# Design review: a minibinder against a Kangiella Fis family protein

The starting design is a 94-residue minibinder that rests a helix, loops and a few strand residues against its target, a putative Fis family transcriptional regulator from Kangiella.

Target sequence: MTKTDKKTEKLIVKTLTDACHVLTDSVEGFEWLTHFVDYDAFPQSLEIVCIFDTEDSLSKALQEHQDSFIGSVISDKLQSINVPLKNHAKQINFDSEEACEKEHKGNWARRFLSQ

Starting design: NNEKAKVKLKMLDLDENVIYEDVLEDVSLDDLLDIAEELVEEFGIGDDETVTLIFNMYFDDDDDYDMYMIIKEPGKKLMFFIRPVRKKKKKKKR

A model of the two together, with the target as the first chain:
Amino acid sequence: MTKTDKKTEKLIVKTLTDACHVLTDSVEGFEWLTHFVDYDAFPQSLEIVCIFDTEDSLSKALQEHQDSFIGSVISDKLQSINVPLKNHAKQINFDSEEACEKEHKGNWARRFLSQ
Amino acid sequence: NNEKAKVKLKMLDLDENVIYEDVLEDVSLDDLLDIAEELVEEFGIGDDETVTLIFNMYFDDDDDYDMYMIIKEPGKKLMFFIRPVRKKKKKKKR
Repeated sequence: MTKTDKKTEKLIVKTLTDACHVLTDSVEGFEWLTHFVDYDAFPQSLEIVCIFDTEDSLSKALQEHQDSFIGSVISDKLQSINVPLKNHAKQINFDSEEACEKEHKGNWARRFLSQ
Repeated sequence: NNEKAKVKLKMLDLDENVIYEDVLEDVSLDDLLDIAEELVEEFGIGDDETVTLIFNMYFDDDDDYDMYMIIKEPGKKLMFFIRPVRKKKKKKKR
């Protein structure tokens, strides 16, 4: 990573940590989130995966349109550091601890590699 | 924003075997990426390998911590950052 890429990564980490705190307080079943980025294709390569505890809580949140709320929280915070998310529907994805447990025995490294 | 923490770290292979453990004092969130790069280099982790670094950050004297995860993927340096923000252990009476 370049010095600039490291500075950007550290700022994204702090910003998404703040977003995660808001979301765990606001969205039932929201546990954590992660991100992936290829700095050779930044910011379009930035992907965020929001992790719920169960498939039921995730399904309920989507039925209640909380994906729009989650997208707005994340997008607004990233915009404040000049990291625009232009395609929320493509750049923000959802998963669950329950699905990872069933499909990869809770091993997130293996689950992310299979994608 | 430069709040310092005690960090319990583990480095895991893809099968979740612990390669390395340590306890570090006075670590900030900004230090985690640098620590991860140093460990990957020190242990000679190859481009074709996957390792996971787990950092449990304790900002005060209780057992609550924030957990951060950095995954090194094949063909990437350190492109993967995972942040479960609040992973609370079930507390027993103390």

Binder helix 1 lies along the target's N-terminal helix, where L29 and L33 supply nonpolar contact and D30, D34 and E37 pair with target lysines K6, K10 and K14. Near the target's C-terminus, binder loop residue L14 sits against A109, R110 and L113, and binder D15 forms a salt bridge with R110. Binder strand 4 also meets target A109 and L113, while strand 5 reaches target W32. All structures and binding effects described here come from computation rather than measurement.

## F81Y

Applied to the parent sequence (the best design so far, here the starting one), F81Y is predicted to be binding-neutral. On strand 5, phenylalanine grazes target T34, whereas tyrosine rests against target F36. Binder L33 meanwhile loses its contact with target E9, so gain and loss may cancel. The edit is not kept.

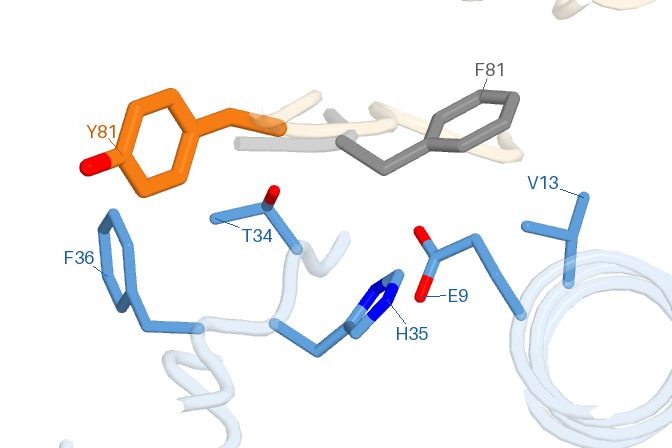
F81Y, with the old side chain in gray, the new one in orange, and target residues including T34, H35 and F36 in blue. Dashes in these pictures mark polar contacts in a single prediction; the text goes by what most predictions agree on, which may be fewer bonds.

## Y68A/F80E

Y68A/F80E: a far worse predicted binder. In the parent sequence, Y68 on strand 4 just reaches target T17, and F80 on strand 5 just reaches target H35. The variant cannot be placed reliably on the target, so there are no new contacts to interpret. Losing two aromatic rings may weaken the interface or the binder's own fold, but neither edit can be blamed alone. Both are dropped.

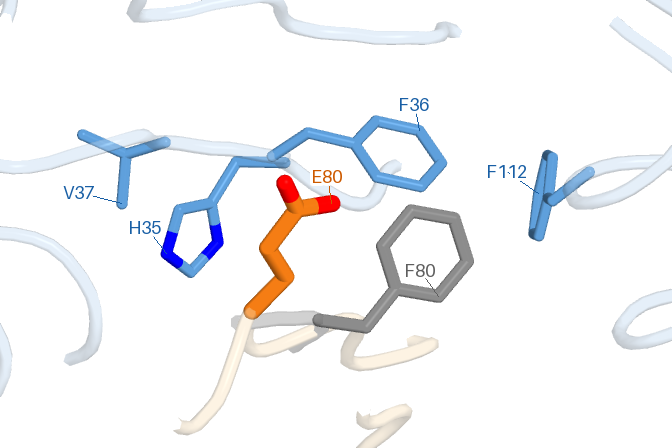
F80E, shown with target H35, F36, V37 and F112.

## E16N

Our model suggests that E16N does not affect recognition of the target. The loop glutamate lies against target N107, which the shorter asparagine only brushes. Binder L14 gains a backbone hydrogen bond to target R110, perhaps making up the difference. The parent sequence retains E16.

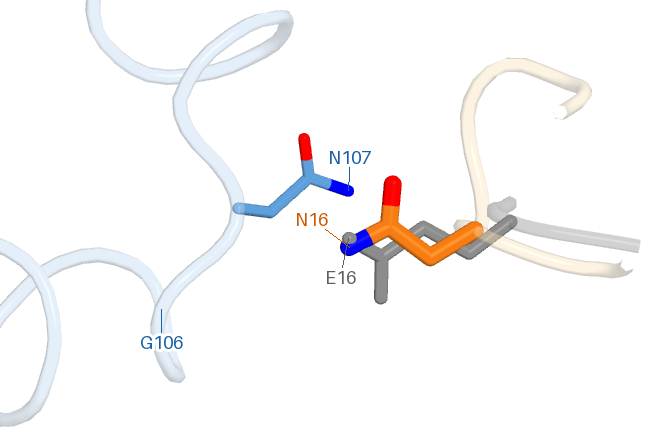
E16N, shown with target G106 and N107.

## Y68M

In the parent sequence, Y68M is computed to be neutral for binding. Tyrosine skims target T17, and the flexible methionine skims both V13 and T17. With such light contact either way, the aromatic ring appears dispensable at this stage. Y68 stays.

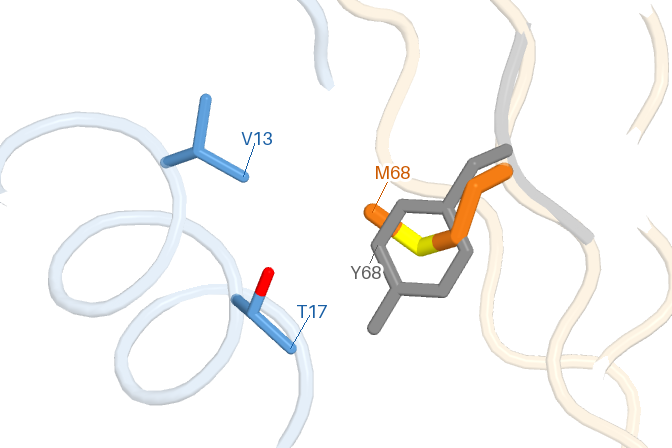
Y68M beside target V13 and T17.

## L14S/F80S

L14S/F80S: a much poorer binder in the prediction. Serine at position 14 gives up leucine's contacts with target A109, R110 and L113, along with the backbone hydrogen bond to N107. Binder D15, E16 and I71 also lose their contacts with this patch.

S80 hydrogen-bonds to target E9 and H35, where phenylalanine only grazed H35, and binder M69 picks up target A109. The disrupted loop patch is a plausible cause of the decline, although the edits are not tested separately. Neither is carried forward.

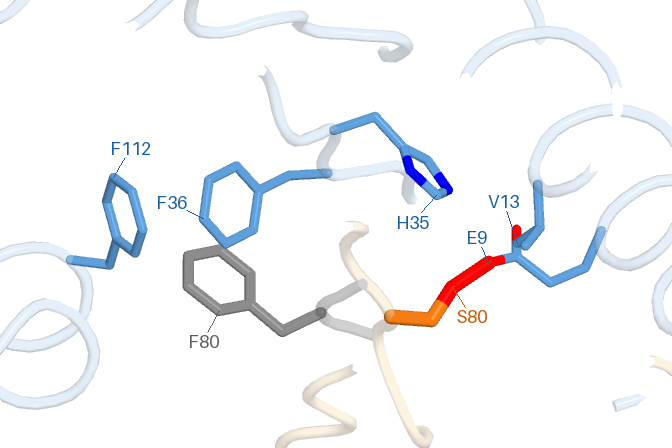
F80S among target E9, V13, H35, F36 and F112.

## L29A

Our model suggests that L29A leaves recognition of the target about the same. The helix 1 leucine covers target V13 and K14, while alanine makes no lasting contact. Binder L33 also loses target K10, and binder L78 gains target M1. L29 therefore seems to contribute little that the interface cannot spare. The parent sequence is unchanged.

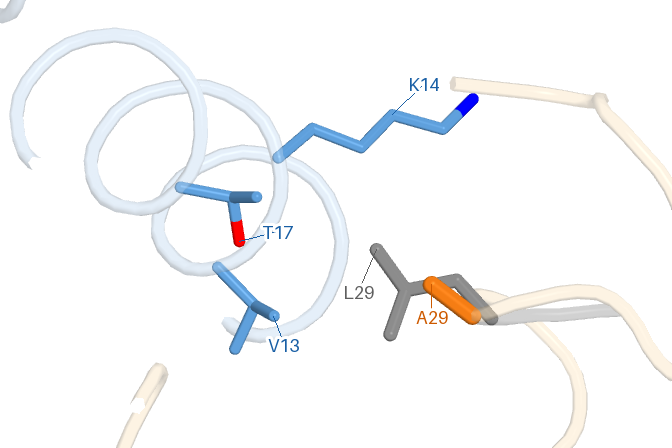
L29A, shown with target V13, K14 and T17.

## P84V

Applied to the parent sequence, P84V is predicted to favor binding. Proline on strand 5 leans on target W32, whereas valine lies against C20 and H21 of the target's N-terminal helix. Valine is β-branched and restores the backbone NH that proline lacks, so it may regularize the strand as well as fit the helix surface. V84 enters the parent sequence.

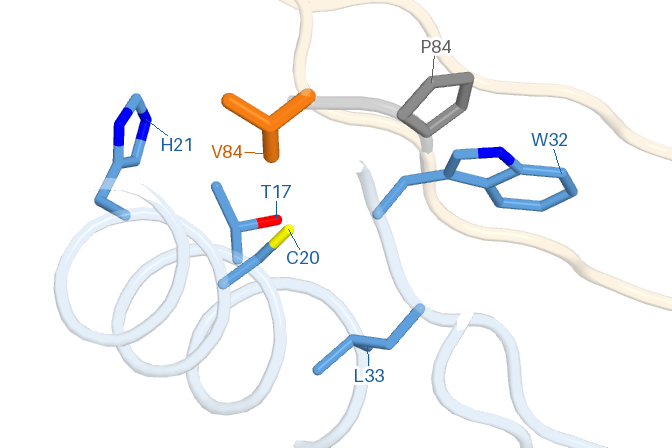
P84V, shown with target C20, H21 and W32.

## E73D

E73D: no appreciable change in predicted binding. Both acids on strand 4 contact target L113, and neighboring binder P74 also meets L113 in the variant. Shortening the side chain by one methylene preserves both charge and partner, which probably explains the tolerance. The edit is not adopted.

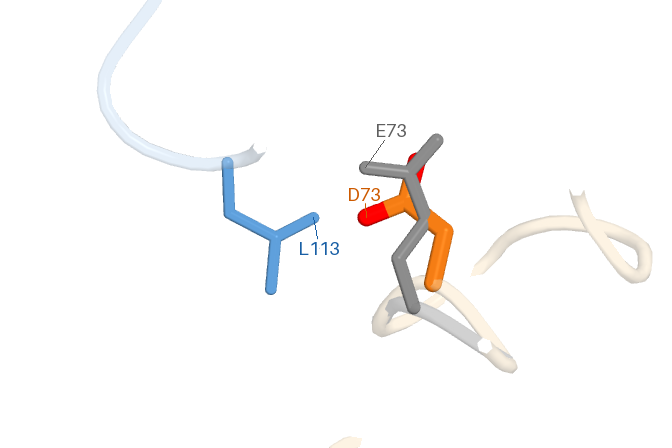
E73D next to target L113.

## D30W

Our model suggests that D30W hinders recognition of the target. Tryptophan keeps this helix 1 position's packing and backbone hydrogen bond with target K10, and extends onto L11 and K14. The added contact does not explain the decline. One inference is that an acid suits this lysine-rich face better than a bulky, uncharged ring. D30 is retained.

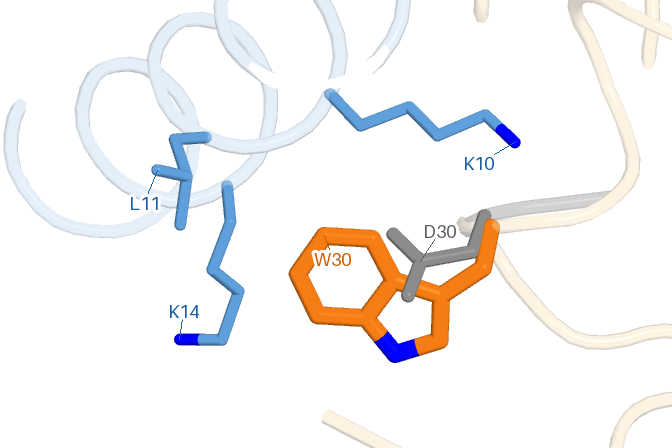
D30W against target K10, L11 and K14.

## M69R

Introduced into the parent sequence, M69R is expected to favor binding. The strand 4 methionine has no consistent partner on the target, while arginine lies against target W32 and W108. Its long chain and flat, cationic head suit aromatic rings, so a cation–π contribution is plausible.

Binder M67, I71 and P74 also gain contacts with target W32, W108 and L113, respectively, while binder L33 leaves target M1 and binder T50 leaves target L113. R69 joins V84 in the parent sequence.

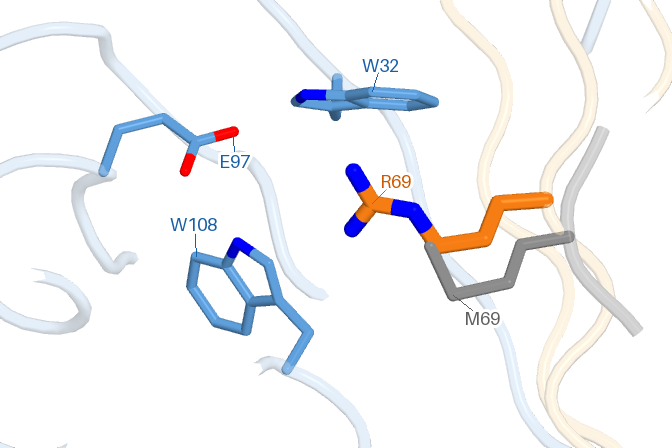
M69R, shown with target W32, E97 and W108.

## K77H/F80Y

K77H/F80Y: a worse binder, as modelled. In the current parent sequence, F80 sits against target E9, V13 and H35 and shares a main-chain hydrogen bond with H35. Tyrosine keeps all of this and adds a backbone hydrogen bond to target T34.

Earlier on strand 5, K77 rests on target F36, but histidine only brushes V37 and D38. Binder M67 and R69 also lose target W32, and binder I71 loses target W108. These lost aromatic contacts may account for the result, though it cannot be assigned to one edit. Both are dropped.

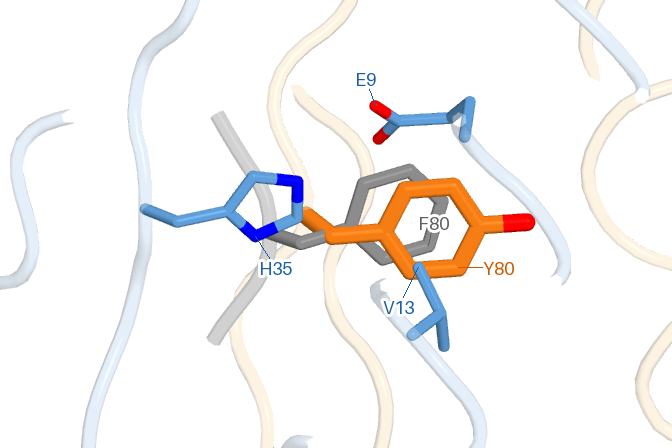
F80Y beside target E9, V13 and H35.

## E73Q/F80R

Our model suggests that E73Q/F80R severely hinders recognition of the target. Arginine abandons the phenylalanine's site at target E9, V13 and H35, including the main-chain bond, for a salt bridge with target E47 and contact with F112. Q73 only skims target F36, F112 and L113, where glutamate rested on L113.

The binder settles in a different position. Its K77 and L78 find new partners, but its L33 leaves target K6 and K10, and its D66 loses a hydrogen bond to target H21. The new contacts appear to be a poor exchange for the original seating. Neither edit is kept.

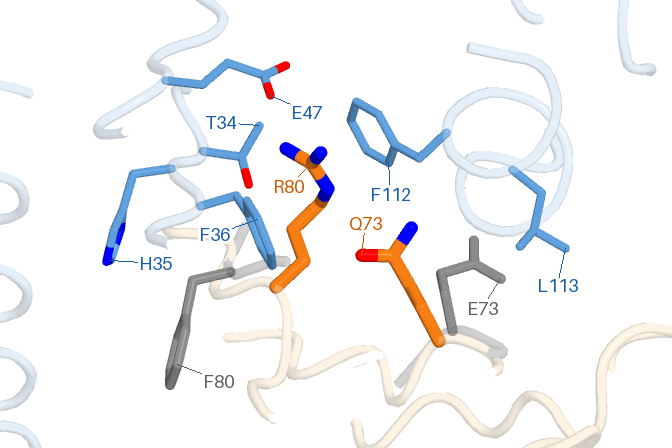
F80R and E73Q, with the old binder overlaid on the new pose, beside target H35, F36, E47, F112 and L113.

## M79I/F80W

Applied to the parent sequence, M79I/F80W is computed to favor binding. Tryptophan preserves the contacts with target V13 and H35 and the main-chain bond to H35, and it hydrogen-bonds to target E9 where phenylalanine simply lay alongside. An indole offers both a broad ring and an NH donor, which may suit this partly polar site.

Isoleucine at position 79 keeps methionine's contact with target F112 but loses F36. This variant alone does not separate the two effects. Both edits enter the parent sequence.

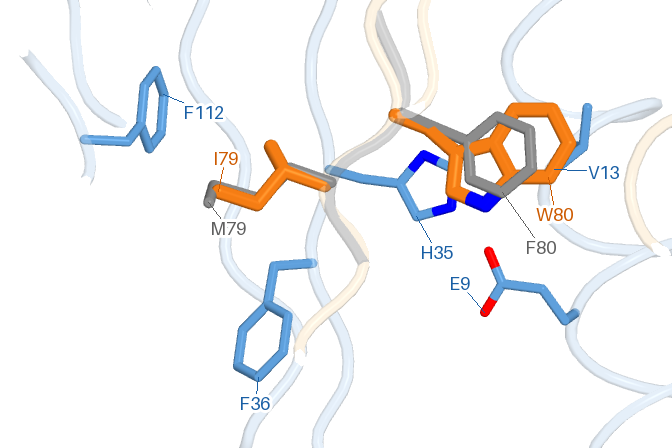
F80W and M79I among target E9, V13, H35, F36 and F112.

## W80F

W80F: a weaker predicted binder. Phenylalanine holds the contacts with target V13 and H35 and the main-chain bond, but cannot hydrogen-bond to E9. Binder I79 gains target F36, and binder E73 gains a hydrogen bond to the backbone of target L113, apparently without compensating. Because I79 stays in place, this reversal isolates a benefit from tryptophan, plausibly through the E9 bond. W80 remains.

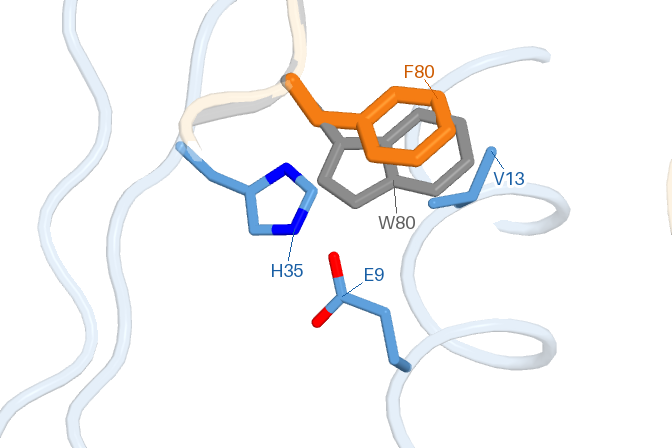
W80F, shown with target E9, V13 and H35.

## E73W/F81L

Our model suggests that E73W/F81L impairs recognition of the target. Binder F81 now nestles among target W32, T34, I51, W108 and F112, and the smaller leucine reaches all of these except I51. W73 meets target F112 and L113 just as glutamate does, while binder L33 and I79 gain target M1 and F36, respectively.

An underfilled pocket is a reasonable explanation, but the added bulk and lost charge at position 73 could also matter. Both edits are discarded.

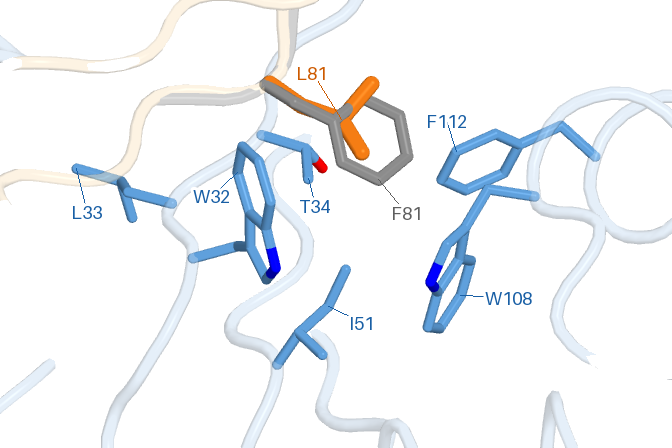
F81L among target W32, T34, I51, W108 and F112.

## D15E

In the parent sequence, D15E is predicted to be binding-neutral. Either acid forms the salt bridge with target R110, suggesting that the binder loop and the arginine can absorb the extra length. D15 stays.

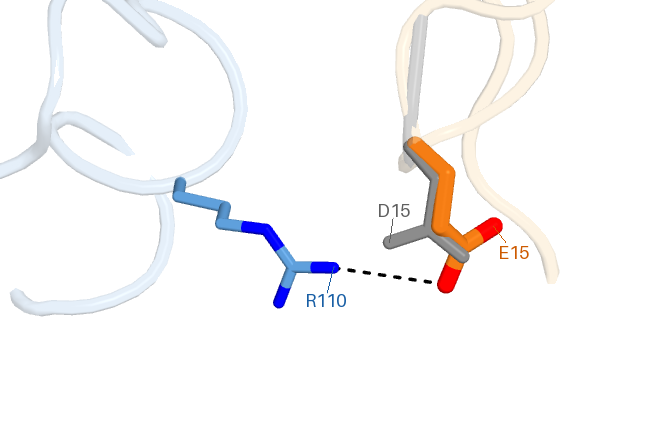
D15E beside target R110.

## I82Y

I82Y: essentially no change in computed binding. The strand 5 isoleucine contacts target L16, T17 and C20 and shares a main-chain hydrogen bond with target L33. Tyrosine keeps these, spreads onto target V13 and L33, and hydrogen-bonds to target H35. Binder Y68 loses target V13, so the larger ring may partly replace existing contact. The edit is not carried forward.

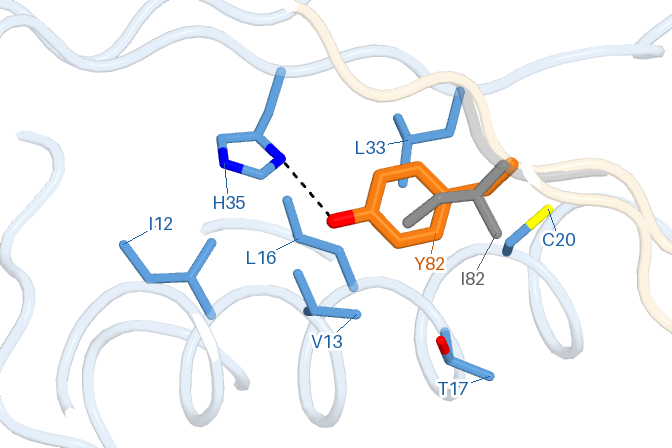
I82Y, shown with target V13, L16, T17, C20, L33 and H35.

## Final design: M69R/M79I/F80W/P84V

The best design overall carries M69R/M79I/F80W/P84V. It is predicted to bind far better than the starting design, and its interface is modelled with confidence.

Final sequence: NNEKAKVKLKMLDLDENVIYEDVLEDVSLDDLLDIAEELVEEFGIGDDETVTLIFNMYFDDDDDYDMYRIIKEPGKKLIWFIRVVRKKKKKKKR

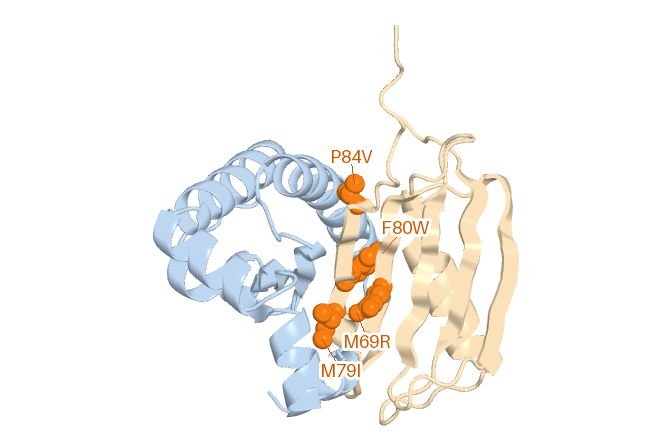
The whole final complex, with the target in pale blue, the binder in pale orange, and side chains that differ from the start as orange spheres.

## What this target wants from a binder

The predictions favor a binder strand that pairs with the target backbone at L33 and H35 and carries well-fitted side chains on both faces. Toward the target's N-terminal helix, they prefer tryptophan at binder position 80 to cover V13 and H35 and bond to E9. Isoleucine or tyrosine serves at 82, and valine is preferred over proline at 84. On the other face, binder F81 fills the pocket around target I51, and binder R69 on the adjacent strand lies against target W32. The separate value of I79 is unresolved.

Around this core, the favored designs keep acids at binder positions 30, 34 and 37 opposite the target's lysines, leucine at 14 against the C-terminal helix, and either acid at 15 for target R110. Binder positions 16, 29, 68 and 73 tolerate the single edits tried, without predicted gain.

The predictions argue against tryptophan at 30 and, less certainly because the edits came in pairs, against small or charged residues at 80, serine at 14, leucine at 81 and the K77H/F80Y combination. Added contact alone does not reliably improve predicted binding, and the side chains favored are those whose chemistry matches the target surface they meet.